# Side-chain preferences at a nanobody interface with NifW

A lone tyrosine supplied the only aromatic ring in the modelled binding site on NifW, a bacterial nitrogenase-stabilizing protein. The rest of this largely helical surface was made up mainly of leucines, small residues and acidic side chains. The binder was a 116-residue nanobody (VHH).

Target sequence: MFDTELELDMEALESAEDFLEYFGIEYDSAVVQVNRLHILQRFHDYLSAGGLPAEEDLRRELYRELLQSAYEDFVKSNALTEKVFNVFKVQKNQIFVPLSSLLIQR

Starting nanobody: QLQLVESGGGLVQAGGSLRLSCTASGSALYMGWFRQGPGKEREFVAVIFSRSGNTYYVDSVKGRFTISRDNAKNTLYLQMNSLKSEDTAVYYCAAFAPRPIPEYYWGKGTRVTVSS

Folding the sequences together gives this model.
């Protein structure tokens, strides 16, 4: 469904830093270095619920807001207190699901 | 589980105003309004993000509708001014709750009818 320039750009992004920089989000490198996979997993979890707007401009702002929220979840807390990151002990070498598969709406 | 209860719908003449309310039982990353007109798909109307306070609207309602939230009452509002017949729809409150499992929640809807 979402086959726009936005989703194509996002398919090329790999690291948490890539995503944060693409969306123009300022971040503390130390926070990202210890939490990069947790931040990306949190972001993908937020996206997986669906309900994404069809308008690209609105969808871009939603992605930015969700990524900002995912990053901020780790600024003041350690990774062990967040329930979703317990998954990393089960899926240490897990490849993140491509965002294109999460962005397709029914 | 997050519960959403809408109110404020009714019959109003074109050019009139209504204020919709939605009370939430818990916290959400963002909340918004969708609507479904007769014979149409459900469409996005407006959203407000909890952390940033940023709001976004579909073009057809910009300048006429205002979304807002009262955090103390955990209540979302949609102020609808200069109503038109094409605004006739069932309006649904929606919320995205990040925890314990990320999920989108919907209210049962409140009907708005704009008469000429």
């Amino acid at each position: 469904m979402f086959d726009t320039e936005l989703e194509l750009d996002m398919e090329a992004l790999e690291s948490a830093e890539d995503f944060l920089e693409y969306f123009g989000i300022e971040y503390d490198s130390a926070v990202v270095q210890v939490n990069r996979l947790h931040i990306l997993q949190r972001f993908h979890d937020y996206l997986s619920a669906g309900g994404l707007p069809a308008e690209e401009d609105l969808r871009r702002e939603l992605y930015r807001e969700l990524l900002q929220s995912a990053y901020e979840d780790f600024v003041k807390s350690n990774a062990l207190t967040e329930k979703v990151f317990n998954v990393f002990k089960v899926q240490k070498n897990q490849i993140f699901v491509p965002l294109s598969s999460l962005l397709i709406q029914r | 589980q997050l519960q959403l209860v809408e109110s404020g719908g009714g019959l109003v003449q074109a050019g009139g105003s209504l204020r919709l309310s939605c009370t939430a039982s818990g916290s959400a990353l963002y909340m918004g309004w969708f609507r479904q007109g007769p014979g149409k798909e459900r469409e996005f109307v407006a959203v407000i993000f909890s952390r940033s306070g940023n709001t976004y609207y579909v073009d057809s309602v910009k300048g006429r509708f205002t979304i807002s939230r009262d955090n103390a009452k955990n209540t979302l509002y949609l102020q609808m001014n200069s109503l038109k017949s094409e605004d006739t729809a069932v309006y649904y409150c929606a919320a995205f709750a990040p925890r314990p499992i990320p999920e989108y929640y919907w209210g049962k809807g409140t009907r708005v009818t704009v008469s000429s």

All structures and outcomes described here were computed, and remain plausible predictions untested by measurement. Each trial mutated the best binder so far, called the incumbent, and was compared with it. Numbering runs sequentially along each chain, without an antibody scheme, and residues belong to the binder unless assigned to the target.

## The acidic helix and its flanks

In trial 1, assessment of Phe49Trp/Ser52Asn placed its predicted binding below that of the starting design. Phe49 had rested against target Leu62 and Glu65, and Ser52 had hydrogen-bonded to that glutamate. The variant could not be placed reliably. The larger indole may have crowded the helix, but neither mutation was tested alone.

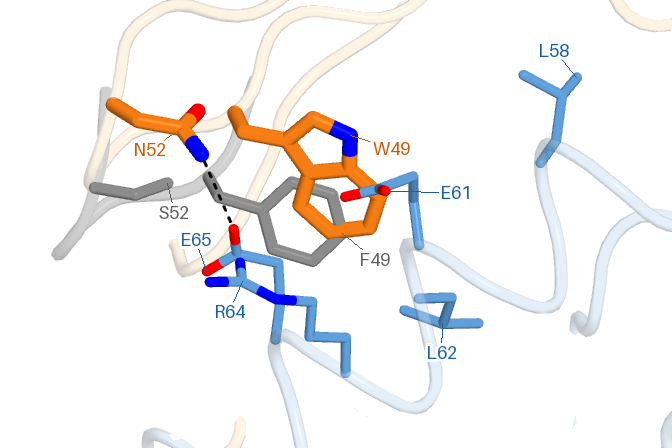
Phe49Trp/Ser52Asn is shown with old side chains in gray, new ones in orange, and target residues, including Glu61, Leu62 and Glu65, in blue. In every panel, a dashed line is a polar contact in that particular model; the text counts only contacts that most of the models share.

Trial 2 put Ser52Arg/Tyr56Lys on the binder, and predicted binding went down. Both original residues had hydrogen-bonded to target Glu65, and Tyr56 had also covered target Leu58 and Glu61. Although positive charges might seem suited to this acidic surface, no dependable binding mode emerged. Long, flexible cations were perhaps poor substitutes for a short donor and a ring.

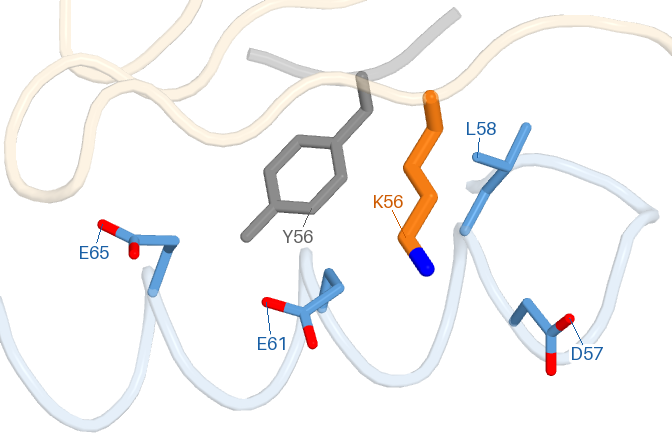
Tyr56Lys is shown beside target Asp57, Leu58, Glu61 and Glu65.

With Leu29Val/Pro98Glu in trial 3, the expected affinity stayed about where it was, and the incumbent was retained. The shorter Val29 only grazed target Tyr46 and Ser69, against which leucine had packed. Glu98 replaced proline's packing on target Tyr46 with a hydrogen bond and formed a salt bridge to target Arg42. However, it lay near the like charge of target Asp73, and Arg99 lost its salt bridge to target Glu82, so gains and losses may have cancelled.

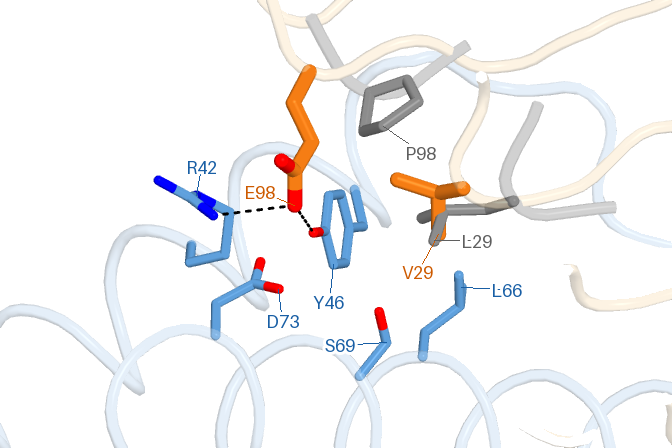
Leu29Val/Pro98Glu is shown with target Arg42, Tyr46, Ser69 and Asp73.

Following Phe49Arg/Tyr104Leu in trial 4, the modelled complex showed impaired binding. The mutations removed one ring from target Leu62 and Glu65 and another from target Gly50 and Gly51. The new contacts were uncertain, although a charge beside the target leucine could have been costly.

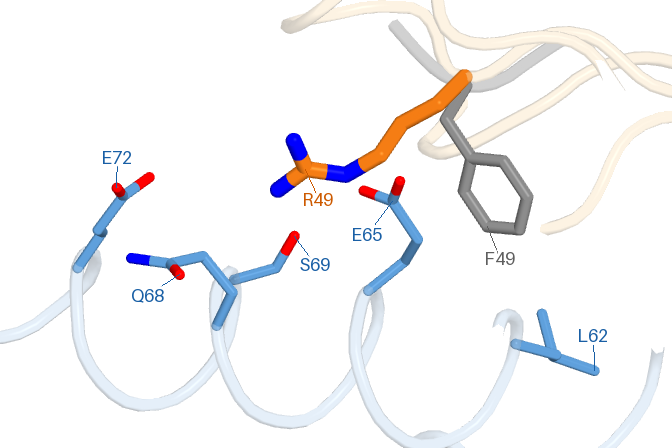
Phe49Arg, overlaid on the earlier design's pose, is shown near target Leu62, Glu65, Gln68 and Glu72.

Introducing Ser52Asn/Ile101Glu in trial 5 greatly raised the predicted affinity, and this variant became the incumbent. Where serine had hydrogen-bonded to target Glu65 alone, the longer amide also reached target Glu61. Position 101 had no persistent target contact before or after.

The binder also shifted, bringing Leu29 onto target Leu66, Val47 onto target Leu58 and Arg51 onto target Glu65. Arg51 lost its salt bridge to target Glu72. Arg99 left target Glu82 and the repulsive neighbourhood of target Arg42, and now paired with target Asp73. The gain may have reflected this wider reseating and could not be assigned to either mutation.

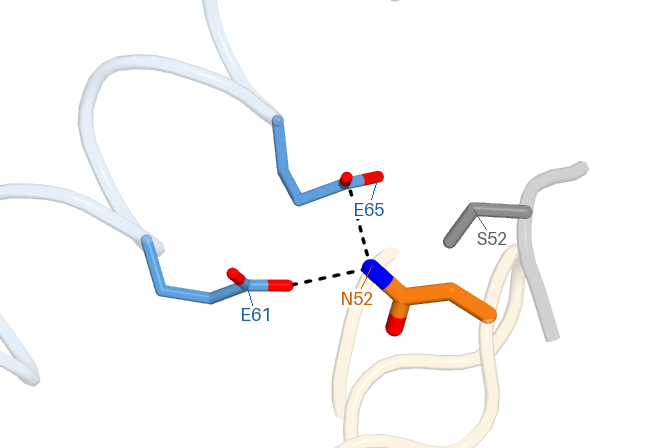
Ser52Asn is shown with target Glu61 and Glu65.

## The long binder loop near target Tyr46

In trial 6, evaluation of Arg99Tyr/Glu101Leu put its predicted binding far below the incumbent's. Arg99 had packed against target Asp73 and formed a salt bridge with it, whereas Tyr99 hydrogen-bonded to target Arg42. Residue 101 still found no steady partner. The binder moved, gaining contacts that included a salt bridge from Arg51 to target Glu72, but Leu29 left target Leu66, and Val47 and Phe49 left target Leu58. These losses apparently outweighed the gains.

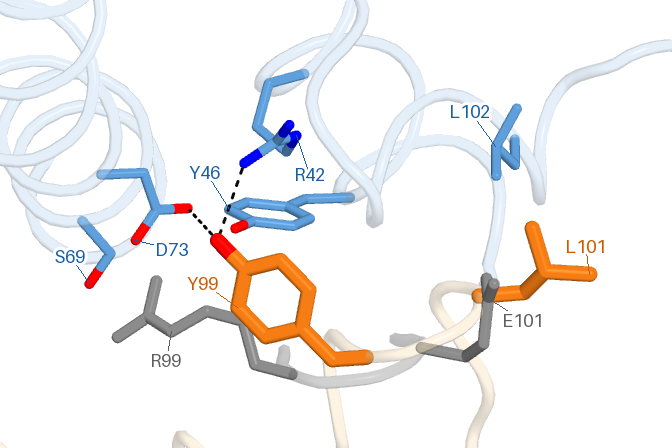
Arg99Tyr/Glu101Leu is shown with target Arg42, Tyr46, Ser69 and Asp73.

Trial 7 placed Arg99Pro/Tyr104Leu on the binder, and computed binding declined. Proline, which can neither pair with a carboxylate nor donate a hydrogen bond, gave up target Asp73 and lay against target Arg42. Tyr104 had packed on target Gly50 and Gly51 and hydrogen-bonded to the latter's backbone, but leucine only brushed this stretch. Phe96 gained packing on target Tyr46, while other losses included the hydrogen bond from Asn54 to target Glu61.

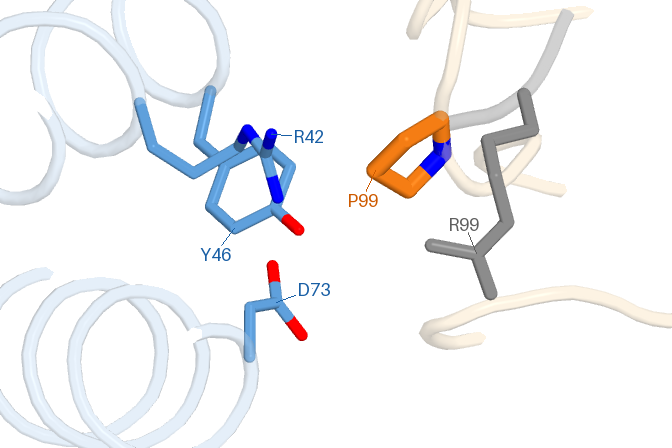
Arg99Pro is shown near target Arg42, Tyr46 and Asp73, with the old binder superposed on the new pose.

With Asn52Ser/Arg99Tyr in trial 8, the expected affinity fell sharply. The pair removed the amide bonded to target Glu61 and Glu65 together with the charge facing target Asp73, and no trustworthy pose remained. Both trials containing Tyr99 had now fared badly, although each carried a second mutation.

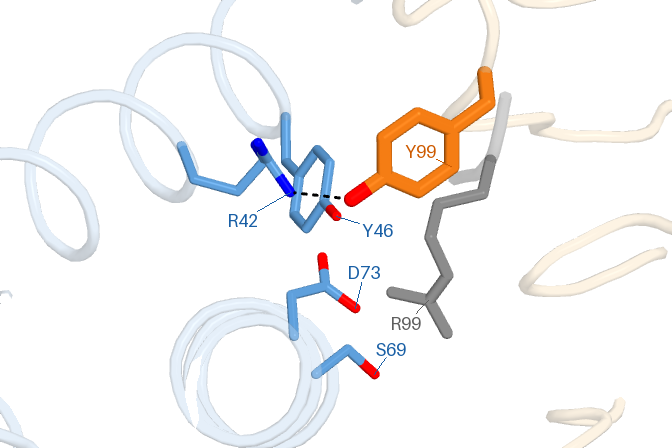
Arg99Tyr is shown among target Arg42, Tyr46, Ser69 and Asp73.

## The leucine and glutamate face and the adjoining loop

Following Leu29Phe/Phe49Trp in trial 9, the complex showed severely impaired predicted binding. Leu29 had fitted against target Leu66 and Ser69, and Phe49 against target Leu58, Glu61, Leu62 and Glu65. With both enlarged, the binding geometry was unresolved, as it had been with Trp49 earlier. This suggested limited room along the helix.

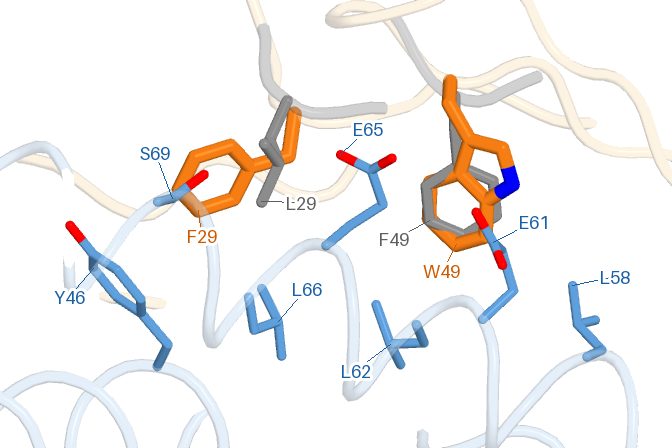
Leu29Phe/Phe49Trp is shown against target residues including Tyr46, Leu58, Leu62, Glu65 and Leu66.

Introducing Arg99His/Tyr104Leu in trial 10 kept the computed affinity roughly unchanged, and the incumbent stood. Histidine exchanged the salt bridge for hydrogen bonds to target Tyr46 and Asp73. Leu104 lost tyrosine's backbone hydrogen bond and only skimmed target Ala49 and Gly51. New packing of Phe44 on target Pro53 and Phe96 on target Tyr46 may have helped balance the exchange.

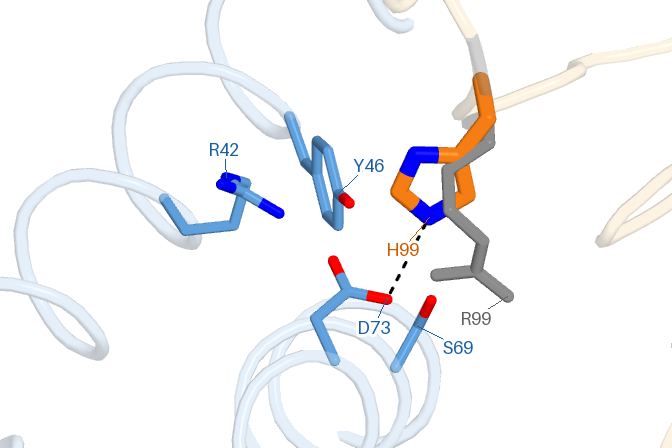
Arg99His is shown with target Arg42, Tyr46, Ser69 and Asp73.

In trial 11, assessment of Tyr56Gln/Arg99Gly placed its predicted binding far beneath the incumbent's. Tyr56 had lain across target Asp57, Leu58 and Glu61 while hydrogen-bonding to the last. Glutamine can donate a hydrogen bond but lacks the broad ring, and glycine left no side chain for target Asp73. Without a reliable pose, the two losses could not be separated.

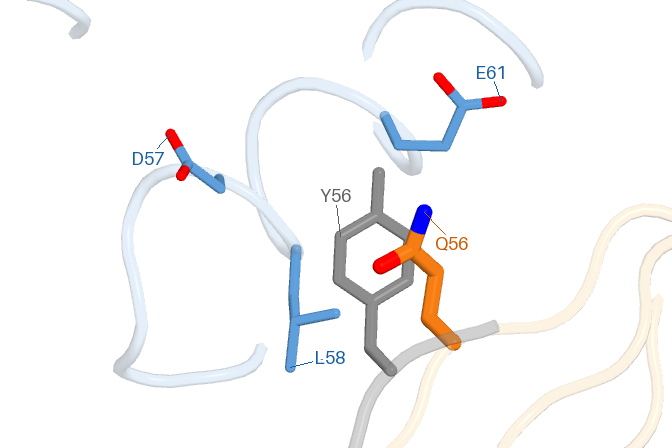
Tyr56Gln is shown beside target Asp57, Leu58 and Glu61.

Trial 12 brought Arg51Lys/Tyr56Trp into the binder, and modelled binding dropped steeply. Arg51 had packed against target Glu65 and Gln68 and formed a salt bridge to the glutamate, while Tyr56 had hydrogen-bonded to target Glu61. Charge and aromaticity were conserved, yet the variant had no well-defined placement. The particular shape of the guanidinium, the phenol or both probably mattered.

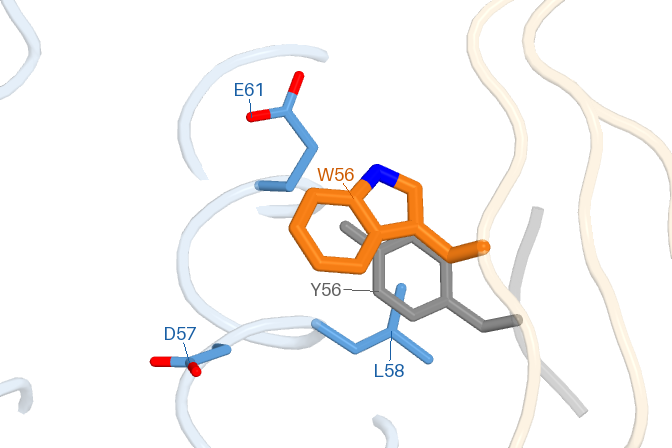
Tyr56Trp is shown beside target Asp57, Leu58 and Glu61.

With Phe49Ile/Tyr104Leu in trial 13, the predicted affinity rose, and both mutations were carried forward. Ile49 kept contact with target Glu61 and Glu65 but relinquished target Leu58 and Leu62. Leu104 left the target glycines and only lightly met target Ala49. Elsewhere, Tyr30 settled onto target Gly50, Phe96 onto target Tyr46, and Arg51 regained its salt bridge to target Glu72, although Leu29 left target Leu66. The smaller side chains may have let other residues seat better. Leu104 had accompanied no improvement before, which pointed toward Ile49 without isolating it.

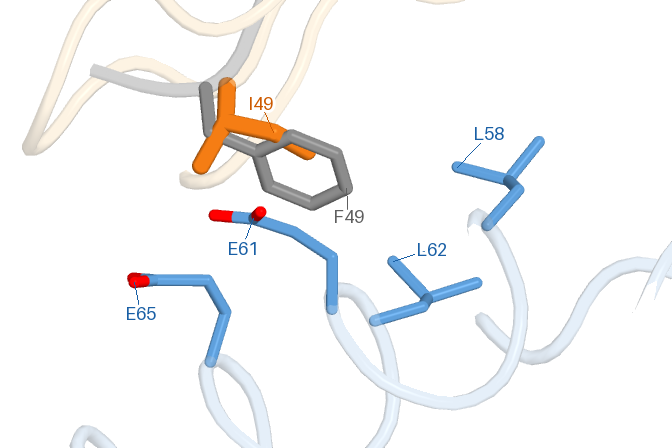
Phe49Ile is shown with target Leu58, Glu61, Leu62 and Glu65.

Following Tyr30Phe/Ile49Phe in trial 14, the modelled complex bound much more weakly. Tyr30 had hydrogen-bonded to the backbone of target Gly50 and packed against target Gly50, Leu52 and Leu62. Lacking the hydroxyl, Phe30 retained only the last. Phe49 recovered its leucine contacts, but Phe34 lost target Leu52 and Phe96 lost target Gly50. The hydroxyl plausibly anchored this edge, although the reversion at position 49 may have shared the cost.

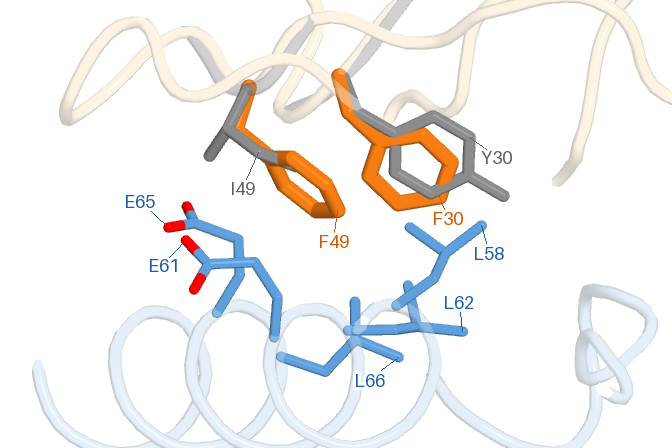
Tyr30Phe/Ile49Phe is shown near target Leu58, Leu62, Glu65 and Leu66, with the old binder superposed on the new pose.

## The surface around target Tyr46, Ala49 and Gly50

Introducing Arg99His/Glu103Lys in trial 15 raised the expected affinity and produced a new incumbent. His99 again replaced the salt bridge to target Asp73 with hydrogen bonds to target Tyr46 and Asp73. Residue 103 made only glancing contact with target Ala49 in either form. Because His99 had appeared in a neutral pair earlier, its contacts alone did not explain the gain. The changed background, or a longer-range attraction between lysine and the acidic target, may have contributed.

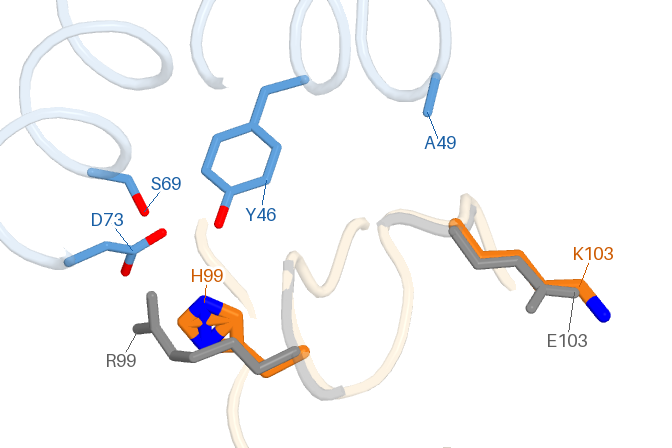
Arg99His/Glu103Lys is shown with target Tyr46, Ala49, Ser69 and Asp73.

In trial 16, evaluation of Pro98Met/Pro102Gly put its computed binding far below the incumbent's. Both prolines had rested on target Tyr46, and Pro102 also on target Ala49. Met98 kept the tyrosine contact and reached target Ser69, but Gly102 scarcely met its former partners, and His99 lost its hydrogen bond to target Asp73. Because proline restricts the backbone, the replacements may also have loosened the loop.

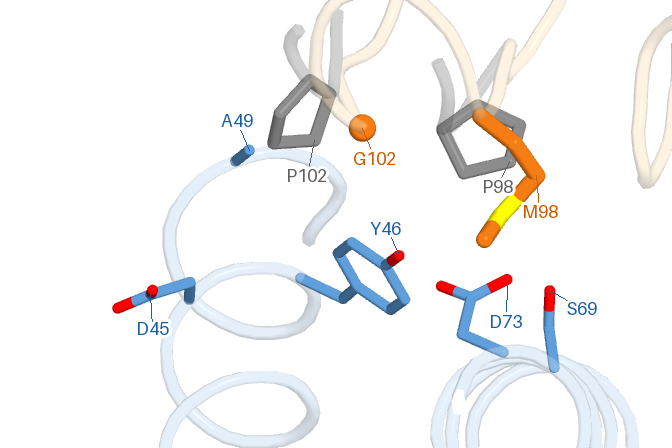
Pro98Met/Pro102Gly is shown with target Asp45, Tyr46, Ala49, Ser69 and Asp73.

Trial 17 put Asn54Gly/Pro102Ala on the binder, and predicted binding decreased. Glycine lost the packing and hydrogen bond that Asn54 had made with target Glu61, and Tyr56 also lost its bond to that glutamate. Ala102 kept target Tyr46 but not target Ala49. Either patch could have accounted for the decline.

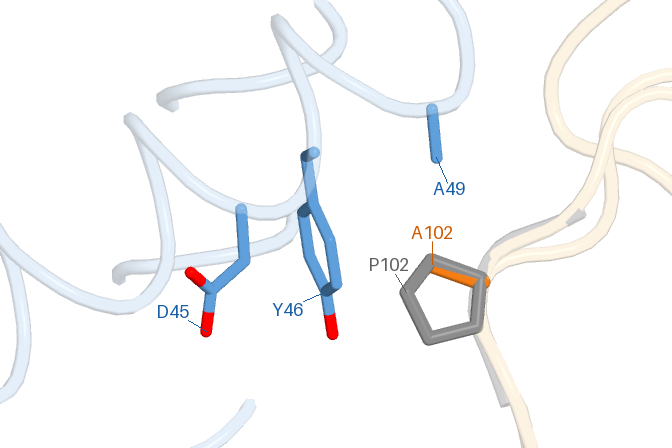
Pro102Ala is shown beside target Asp45, Tyr46 and Ala49.

With Tyr30Ile/Asn52Tyr in trial 18, the expected affinity fell a long way. Isoleucine lacked the hydroxyl that had reached the backbone of target Gly50, and a bulky ring replaced the compact amide bonded to target Glu61. No credible pose was obtained, so lost anchoring and crowding remained only possible causes.

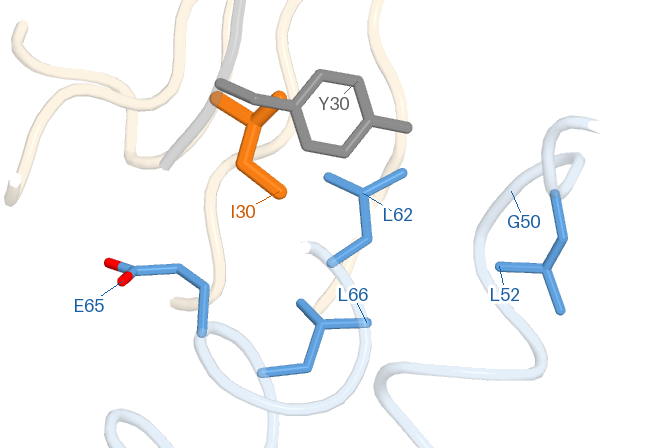
Tyr30Ile is shown with target Gly50, Leu52, Leu62 and Leu66.

## The complete interface

The best design was the incumbent established in trial 15, which carried Phe49Ile/Ser52Asn/Arg99His/Ile101Glu/Glu103Lys/Tyr104Leu. It was predicted to bind far better than the starting nanobody, through a confidently modelled interface.

Final nanobody: QLQLVESGGGLVQAGGSLRLSCTASGSALYMGWFRQGPGKEREFVAVIISRNGNTYYVDSVKGRFTISRDNAKNTLYLQMNSLKSEDTAVYYCAAFAPHPEPKLYWGKGTRVTVSS

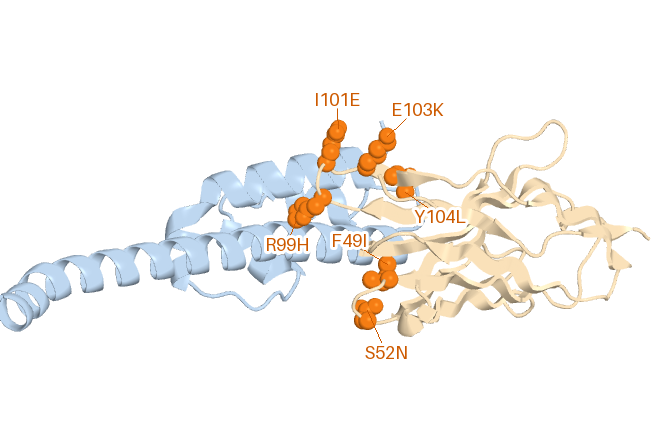
The whole final complex is shown with the target in pale blue, the binder in pale orange and side chains that differ from the start as orange spheres.

On the acidic helix, the predictions favored neutral hydrogen-bond donors around target Glu61: compact amides at binder positions 52 and 54, and tyrosine at 56. Arg51 supplied the charge for target Glu65 and Glu72, next to a medium-sized hydrophobe, isoleucine, at 49. Phe44 and Val47 covered target Leu58, and Phe34 covered target Leu52, although these were never varied.

Toward target Tyr46, the favored arrangement combined a tyrosine at binder position 30, able both to pack and to bond to the backbone of target Gly50, with the rings of Phe96, Pro98 and Pro102. Position 99 was best served by a side chain that engaged target Asp73, with histidine also reaching target Tyr46. Positions 101, 103 and 104 made little direct contact in the final complex.

With the caveat that every mutation was tested in a pair, the predictions argued against tryptophan or arginine at binder position 49, large side chains at 52, replacement of Tyr30 or Tyr56, tyrosine, proline or glycine at 99, and trimming Pro102. Overall, they favored close fit and well-placed hydrogen bonds over added bulk or positive charge in the centre of the interface.